# Side-chain changes in a minibinder designed against PhnH

The target was PhnH, a protein of the bacterial C-P lyase system that breaks down phosphonates. Its binding site combined a helix bearing F17, M21, L24 and S25, a proline-rich patch of loops that also displayed Y156, and a stretch containing the acidic residues D46 and D50.

Target sequence: MAVPLMSPQEERNHVTFTALMRALSHPGREQRLPDTGLAAFVAIGDALVDLETSYYTPHDALAAALVRTGARFLSPLQARYQFYPQLHDQHLDHLRVAPTGDYVAPEDSATLVVGCVIGSGPAVELRGPGIRSAIEVRIDGLPAAFWSLRAGTLRYPLGWDVFLVAGDRVIGLPRTTRVEMIE

Starting binder sequence: DEEELLFLIMTLYSRYERYRKRHGGSSHPSVKELIKELFEELIEMYEDDDDDDDFDDFFWFFR

In silico complex, binder last:
């Protein structure tokens, strides 16, 4: 009996998905993606999004690329997967209204995939599940109000989860991660 | 805290199950190992809780 070969797309999905789960299980630790730049966002979409869910992005080329997932393109108020290759100040209103779940189904919430710069800019300290004690990371390329918006939006167990993507690297920020700006 | 770690574990499990269903039900050993590691951490928190002494005193009062 022959073992079926995994298609190149299926293999890429497996590698991408593994990196994303590692990023959530070890928040703050950089994980390597098989693709870079906009292609990384497409690959994350291919791994996470399908016809049973929905997506939003203000990036026209990315929106077109993700049509192949079969998912519905919905507004930031409804979309369960939201992609921002570059997060501008105006998008903070989208994050403010993004699904955060409810006490019956806190998992009915958004997953945000947000472009940034890792290794420079403001320092933050991360604590919480999946972190032994604390980890310090430097994240740039986000609106100044991003961290305060997150802190004000998350009300455990309600909130949304974030993947921060820089080139071919990703850091996970599940809603369970506490973030403190370092002066 | 233990409730937040359990929530993270359930989040990973839910995402893994959705992915597996979409890709033919195949096991994904790397992701299963990640989930197992977090679950082991949860067990350790119950065993290494600073409240163990308080638990002993608490149970004593209620026995």

All structures and effects on binding described here were computed, and none was measured at the bench.

In the 63-residue starting binder, helix 1 ran across the site. Its F7 and L8 lay on the proline-rich patch, L12, R15 and Y19 met the target helix, and R22 reached target D50. Binder helix 2 added V31, L34 and L38 along the same target helix. Each variant was made from the running best and compared with it. Changes always came in pairs, so their individual effects could seldom be separated.

## The ends and flanks of the two helices

E4K with M45A was predicted to boost binding. Near the start of helix 1, binder E4 had rested against target P129, Y156 and T176 and formed a salt bridge with target R178. Lysine kept the nonpolar contacts but gave up the bridge. In helix 2, M45 had made no lasting contact, and the alanine only grazed target R132. These local differences did not explain the gain, although helix 2 made new contacts with target H14, T18 and M21, which may have reflected better seating. The variant became the running best, and both changes were carried forward.

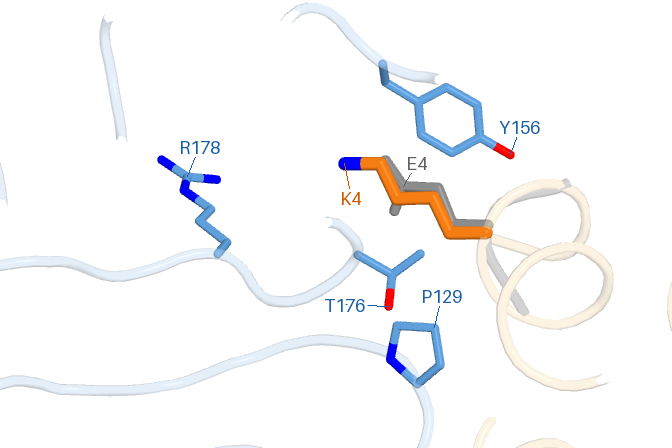
Binder change E4K is shown beside target P129, Y156, T176 and R178, with the old side chain gray, the new one orange and target residues blue. Only one of the repeated predictions is pictured each time, with dashes for its possible hydrogen bonds; some don't hold up in repeat predictions, and the text doesn't count them.

K4V with L34Q left predicted binding about the same. Valine touched the same target residues as lysine, suggesting that position 4 did not need a charge. In helix 2, Q34 stayed against target T18 and replaced leucine's nonpolar contact with target R22 by a hydrogen bond, a reasonable exchange beside a charged side chain. The running best was retained.

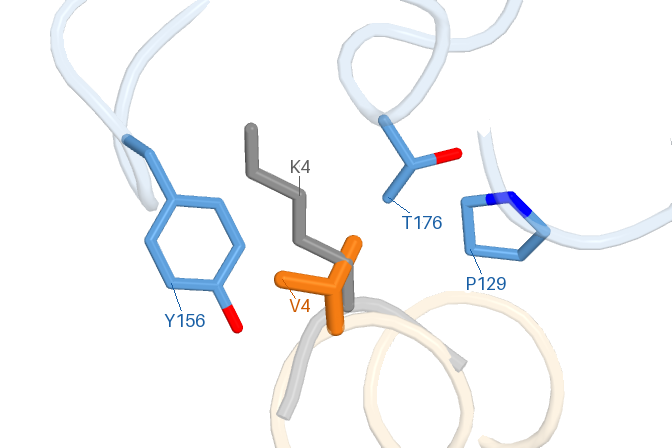
Binder change K4V is shown with target P129, Y156 and T176.

The pair R22L and E37K was also neutral in the prediction and was not adopted. Late in helix 1, leucine remained against target D50 but could not reproduce the arginine's hydrogen bond to the backbone of target D46. In helix 2, K37 lost the salt bridge that glutamate had made with target R22. Both polar links appeared dispensable, perhaps because water competes well for such partners at the edge of an interface.

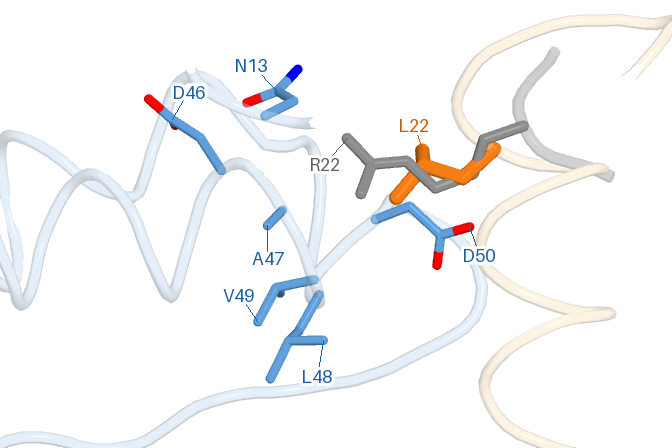
Binder change R22L is shown near target N13 and the stretch from D46 to D50.

## The nonpolar face of the binder

L8I with L38W produced a large predicted loss. Binder L8 had lain against target P129 and P174, whereas isoleucine, which branches closer to the backbone, touched P129 and T176. In helix 2, L38 had covered target M21, R22 and S25, but tryptophan only brushed S25. Binder L5, F7 and L34 also lost contacts. A poorer fit of shapes at either position could have loosened the interface, even though both replacements were hydrophobic.

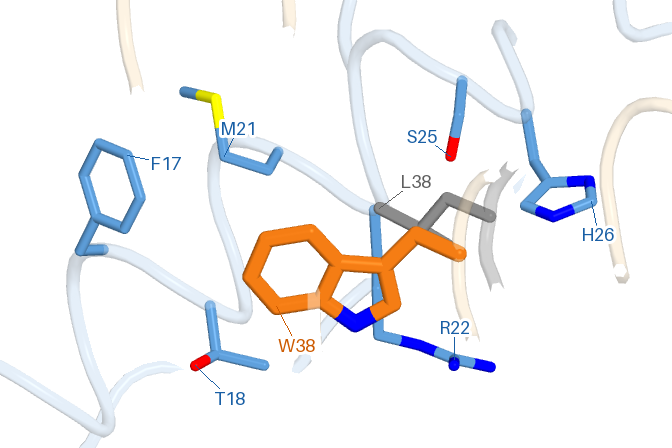
Binder change L38W is shown against the target helix, including M21, R22 and S25.

F7Y and Y19T together were predicted to diminish binding sharply. The variant could not be placed reliably on the target, so only the old contacts could be read. Binder F7 had nestled among target P106, Y156, P157, R175 and T176, where an added hydroxyl might have lacked room or a partner. Binder Y19 had lain against target N13 and F17 and hydrogen bonded to the backbone of H14, a reach that threonine probably could not match. Either change could have been responsible.

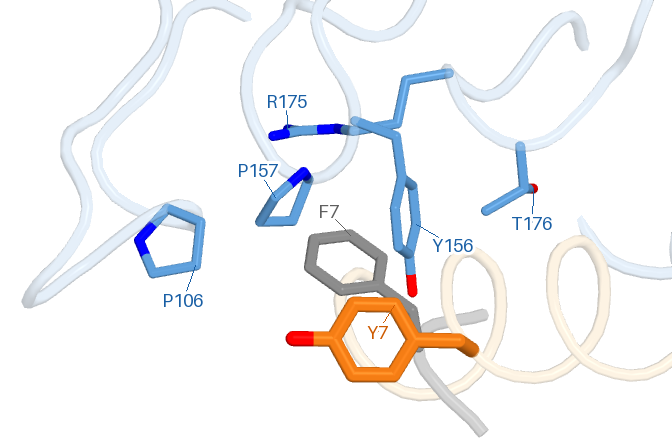
Binder change F7Y is shown with target P106, Y156, P157, R175 and T176, with the variant laid onto the earlier design's pose.

For L12F with L38G, the outcome was a large predicted loss, again with no dependable binding orientation. Binder L12 had sat against target M21 and L24, and phenylalanine may have been too bulky there. Glycine at position 38 removed the side chain that had covered target M21, R22 and S25, and it also tends to destabilize helices.

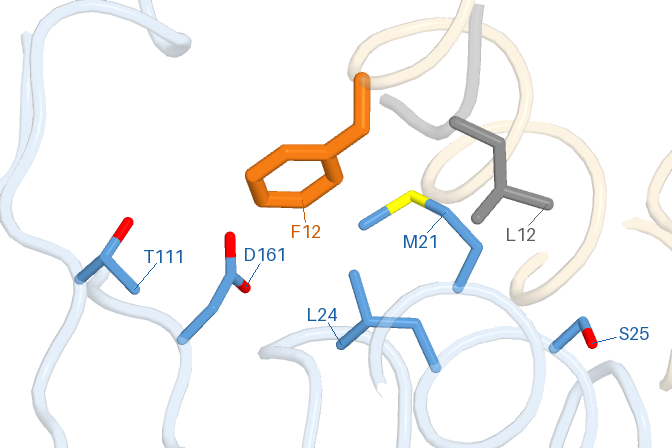
Binder change L12F is shown near target M21, L24 and S25, with the variant laid onto the earlier design's pose.

E3D with L8F was predicted to diminish binding. Binder position 3 kept its hydrogen bond to target Y156, which used the binder backbone and so did not require glutamate. F8 retained target P129 and P174 and extended to L24, S25, P27 and G130. Meanwhile, binder R15 lost contact with target M21, and binder L38 with target R22. The larger ring may have disturbed the fit elsewhere, a reminder that a wider footprint need not be a better one.

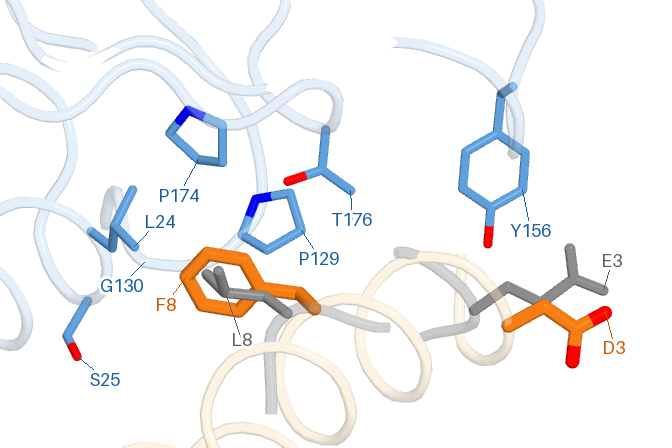
Binder changes L8F and E3D are shown with target residues including L24, S25, P129, Y156 and P174.

## The rim of the site

Y19W with A45M made little difference to predicted binding. Tryptophan kept the contact with target F17 while losing tyrosine's contact with N13 and its hydrogen bond to the H14 backbone. An aromatic ring against F17 may therefore have mattered more than the hydroxyl. The restored methionine at binder position 45 touched target G130. Neither change was carried forward.

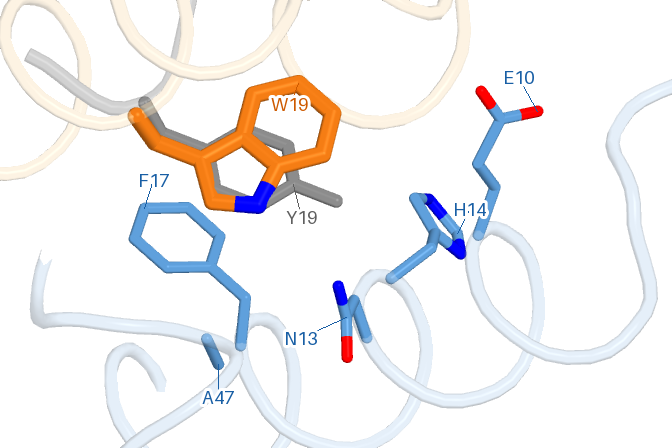
Binder change Y19W is shown with target N13, H14 and F17.

Combining E3Y with D49N gave neither a predicted gain nor a loss. Y3 preserved the backbone hydrogen bond to target Y156 and also leaned against that residue. In the binder loop after helix 2, D49 had made no persistent contact, whereas asparagine hydrogen bonded to the backbone of target I131, R132 and S133. Bonds from a flexible, exposed loop may barely repay the cost of ordering it and displacing water. The running best stayed in place.

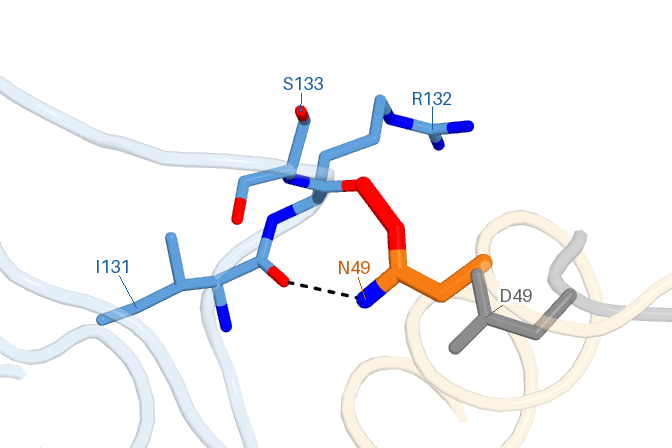
Binder change D49N is shown with target I131, R132 and S133.

## The proline-rich patch and the target helix

F7D with R18Y was predicted to diminish binding greatly. Aspartate formed a hydrogen bond with target Y156 and a salt bridge with R175, but it gave up the ring's contacts with P106 and P157. Farther along helix 1, tyrosine replaced the salt bridge between binder R18 and target D50 with a hydrogen bond. The binder shifted, and its V31 and L42 lost contacts with the target helix. Placing a charge among the prolines was plausibly costly, though the lost salt bridge may also have contributed.

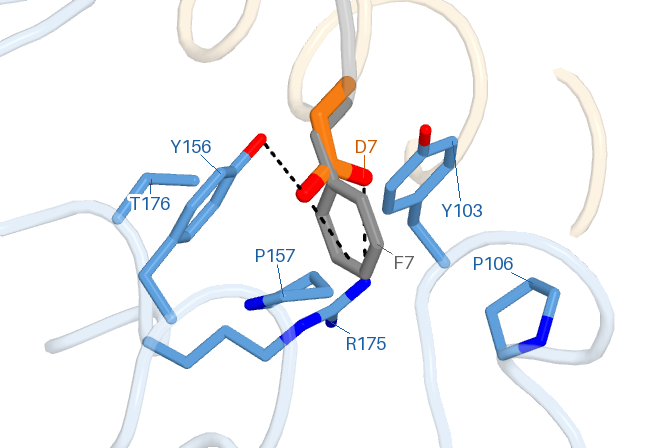
Binder change F7D is shown with target P106, Y156, P157, R175 and T176.

A large predicted loss accompanied L8Q and I35F. Glutamine stayed against target P129 and hydrogen bonded to T176 and to the backbone of L24 and P129, but no longer touched P174. In helix 2, I35 had made slight contact with target M21, and phenylalanine made none that lasted. The new hydrogen bonds may not have repaid the burial of an amide. Isoleucine, phenylalanine and glutamine at position 8 had now all appeared in predicted losses, which suggested a preference for leucine without isolating it.

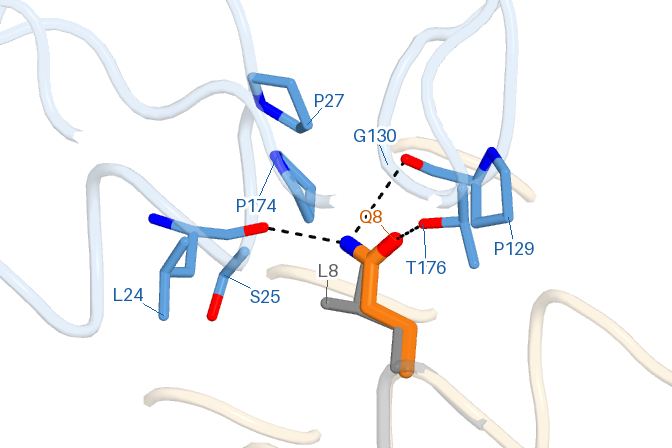
Binder change L8Q is shown with target L24, P129, P174 and T176.

With L34I and I35V, predicted binding was essentially unchanged. I34 met target T18 and R22 as leucine had, and V35 made fuller contact with target M21. This part of helix 2 seemed to accept modest changes in aliphatic shape. The running best was kept.

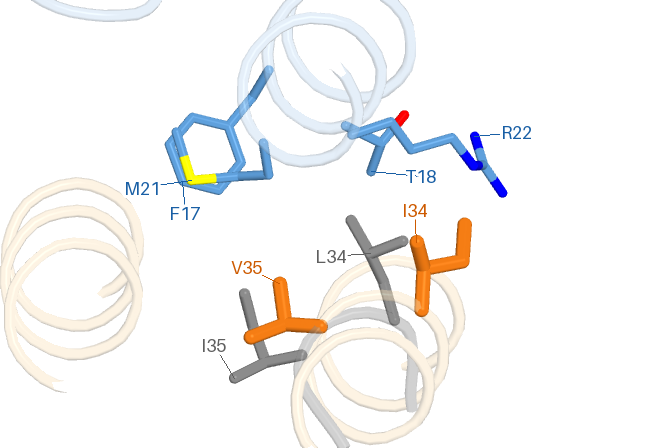
Binder changes L34I and I35V are shown with target F17, T18, M21 and R22.

## Along the length of helix 1

E3W with R22Q brought a large predicted loss, and the binder's position on the target became uncertain. Binder E3 had bonded through its backbone to target Y156, while binder R22 had contacted target D46 and D50. Since tyrosine at position 3 and leucine at position 22 had been tolerated, these contacts offered no clear explanation.

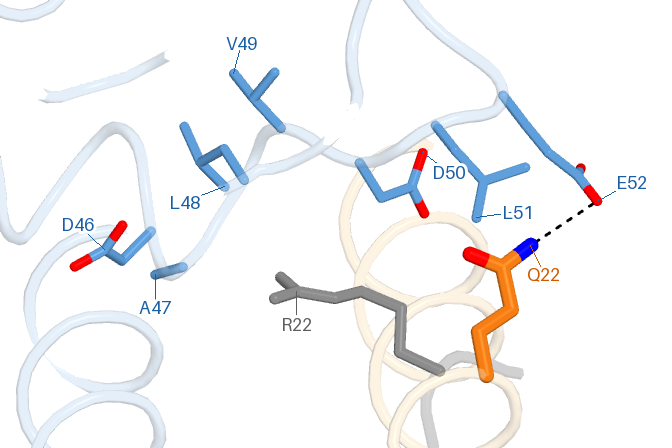
Binder change R22Q is shown beside the target stretch from D46 to E52.

Y19Q paired with R22M was predicted to diminish binding severely, and no trustworthy bound arrangement emerged. Glutamine removed the binder ring that had met target N13 and F17, and methionine lacked the arginine group that had bonded to the backbone of target D46. The earlier results with threonine and tryptophan made position 19 the likelier cause.

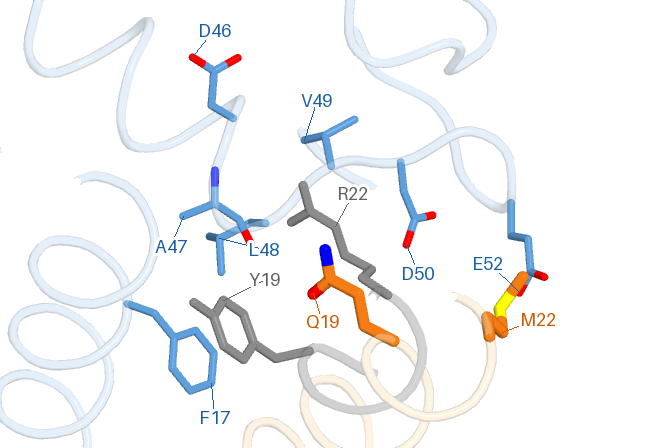
Binder changes Y19Q and R22M are shown with target F17, D46 and D50, with the variant laid onto the earlier design's pose.

R15Y paired with R22M was predicted to boost binding. In the middle of helix 1, R15 had touched target M21 and L24, hydrogen bonded to T111 and formed a salt bridge with D161. Tyrosine surrendered the bridge, kept the other interactions and added packing against F17 and T111. Its ring and hydroxyl plausibly suited a nonpolar surface with a polar partner at hand. Binder M22 lay along target L48, V49 and D50, and binder R18 gained a hydrogen bond to target Y81. Neither change could be credited alone, but the presence of R22M here further implicated Y19Q in the preceding predicted loss. This variant became the running best.

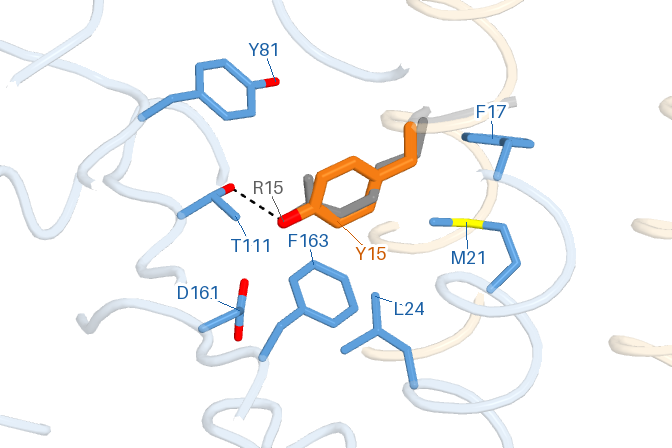
Binder change R15Y is shown with target F17, M21, L24, T111 and D161.

E3F with Y16D resulted in a predicted loss. F3 kept the backbone hydrogen bond to target Y156, and binder D16, like the tyrosine before it, only skimmed target F17. These contacts did not account for the result. Elsewhere, binder Y15 lost its packing against target T111, and binder S30 its hydrogen bond to target H14. Aspartate, a poor helix former, may have unsettled helix 1. The changes were not kept.

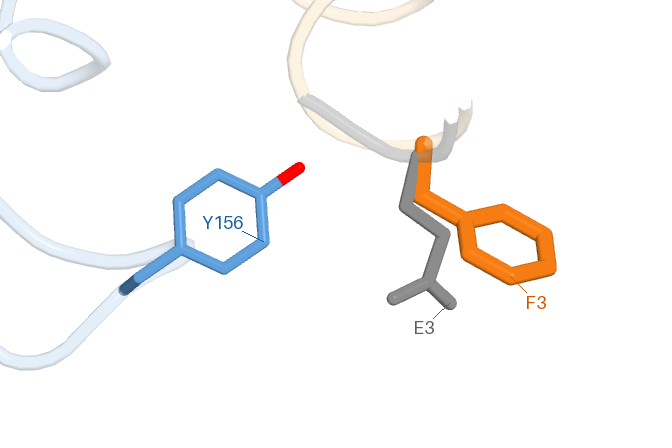
Binder change E3F is shown with target Y156.

## The resulting interface

The best design overall carried E4K, R15Y, R22M and M45A. It showed a predicted gain in binding over the starting design, and its interface was modelled with confidence.

Final binder sequence: DEEKLLFLIMTLYSYYERYRKMHGGSSHPSVKELIKELFEELIEAYEDDDDDDDFDDFFWFFR

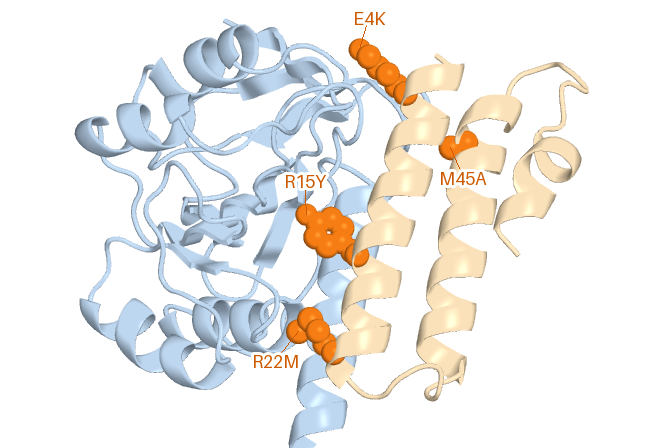
The whole final complex is shown with the target pale blue, the binder pale orange and the side chains that differ from the start as orange spheres.

The predictions favored a closely fitted, largely nonpolar binder face, with the caveat that every change was assessed alongside another. On the target's proline-rich patch, they favored phenylalanine at binder position 7 and leucine at 8. Against the target helix, they favored leucines at binder positions 12 and 38, a tyrosine at 15 that could also bond to target T111, and an aromatic ring at 19 beside target F17. Near target L48 and D50, the best design had methionine at binder position 22 and kept the salt bridge from binder R18. Binder positions 4, 34, 35, 37, 45 and 49 allowed some latitude.

The predictions argued against polar or charged replacements at binder positions 7 and 8, larger rings in place of the leucines at 8, 12 and 38, and loss of the ring at 19. Glycine at 38 and aspartate at 16, both within helices, also accompanied predicted losses. Added hydrogen bonds and salt bridges were no reliable route to a predicted gain, and preserving the fit of the nonpolar side chains appeared to matter more.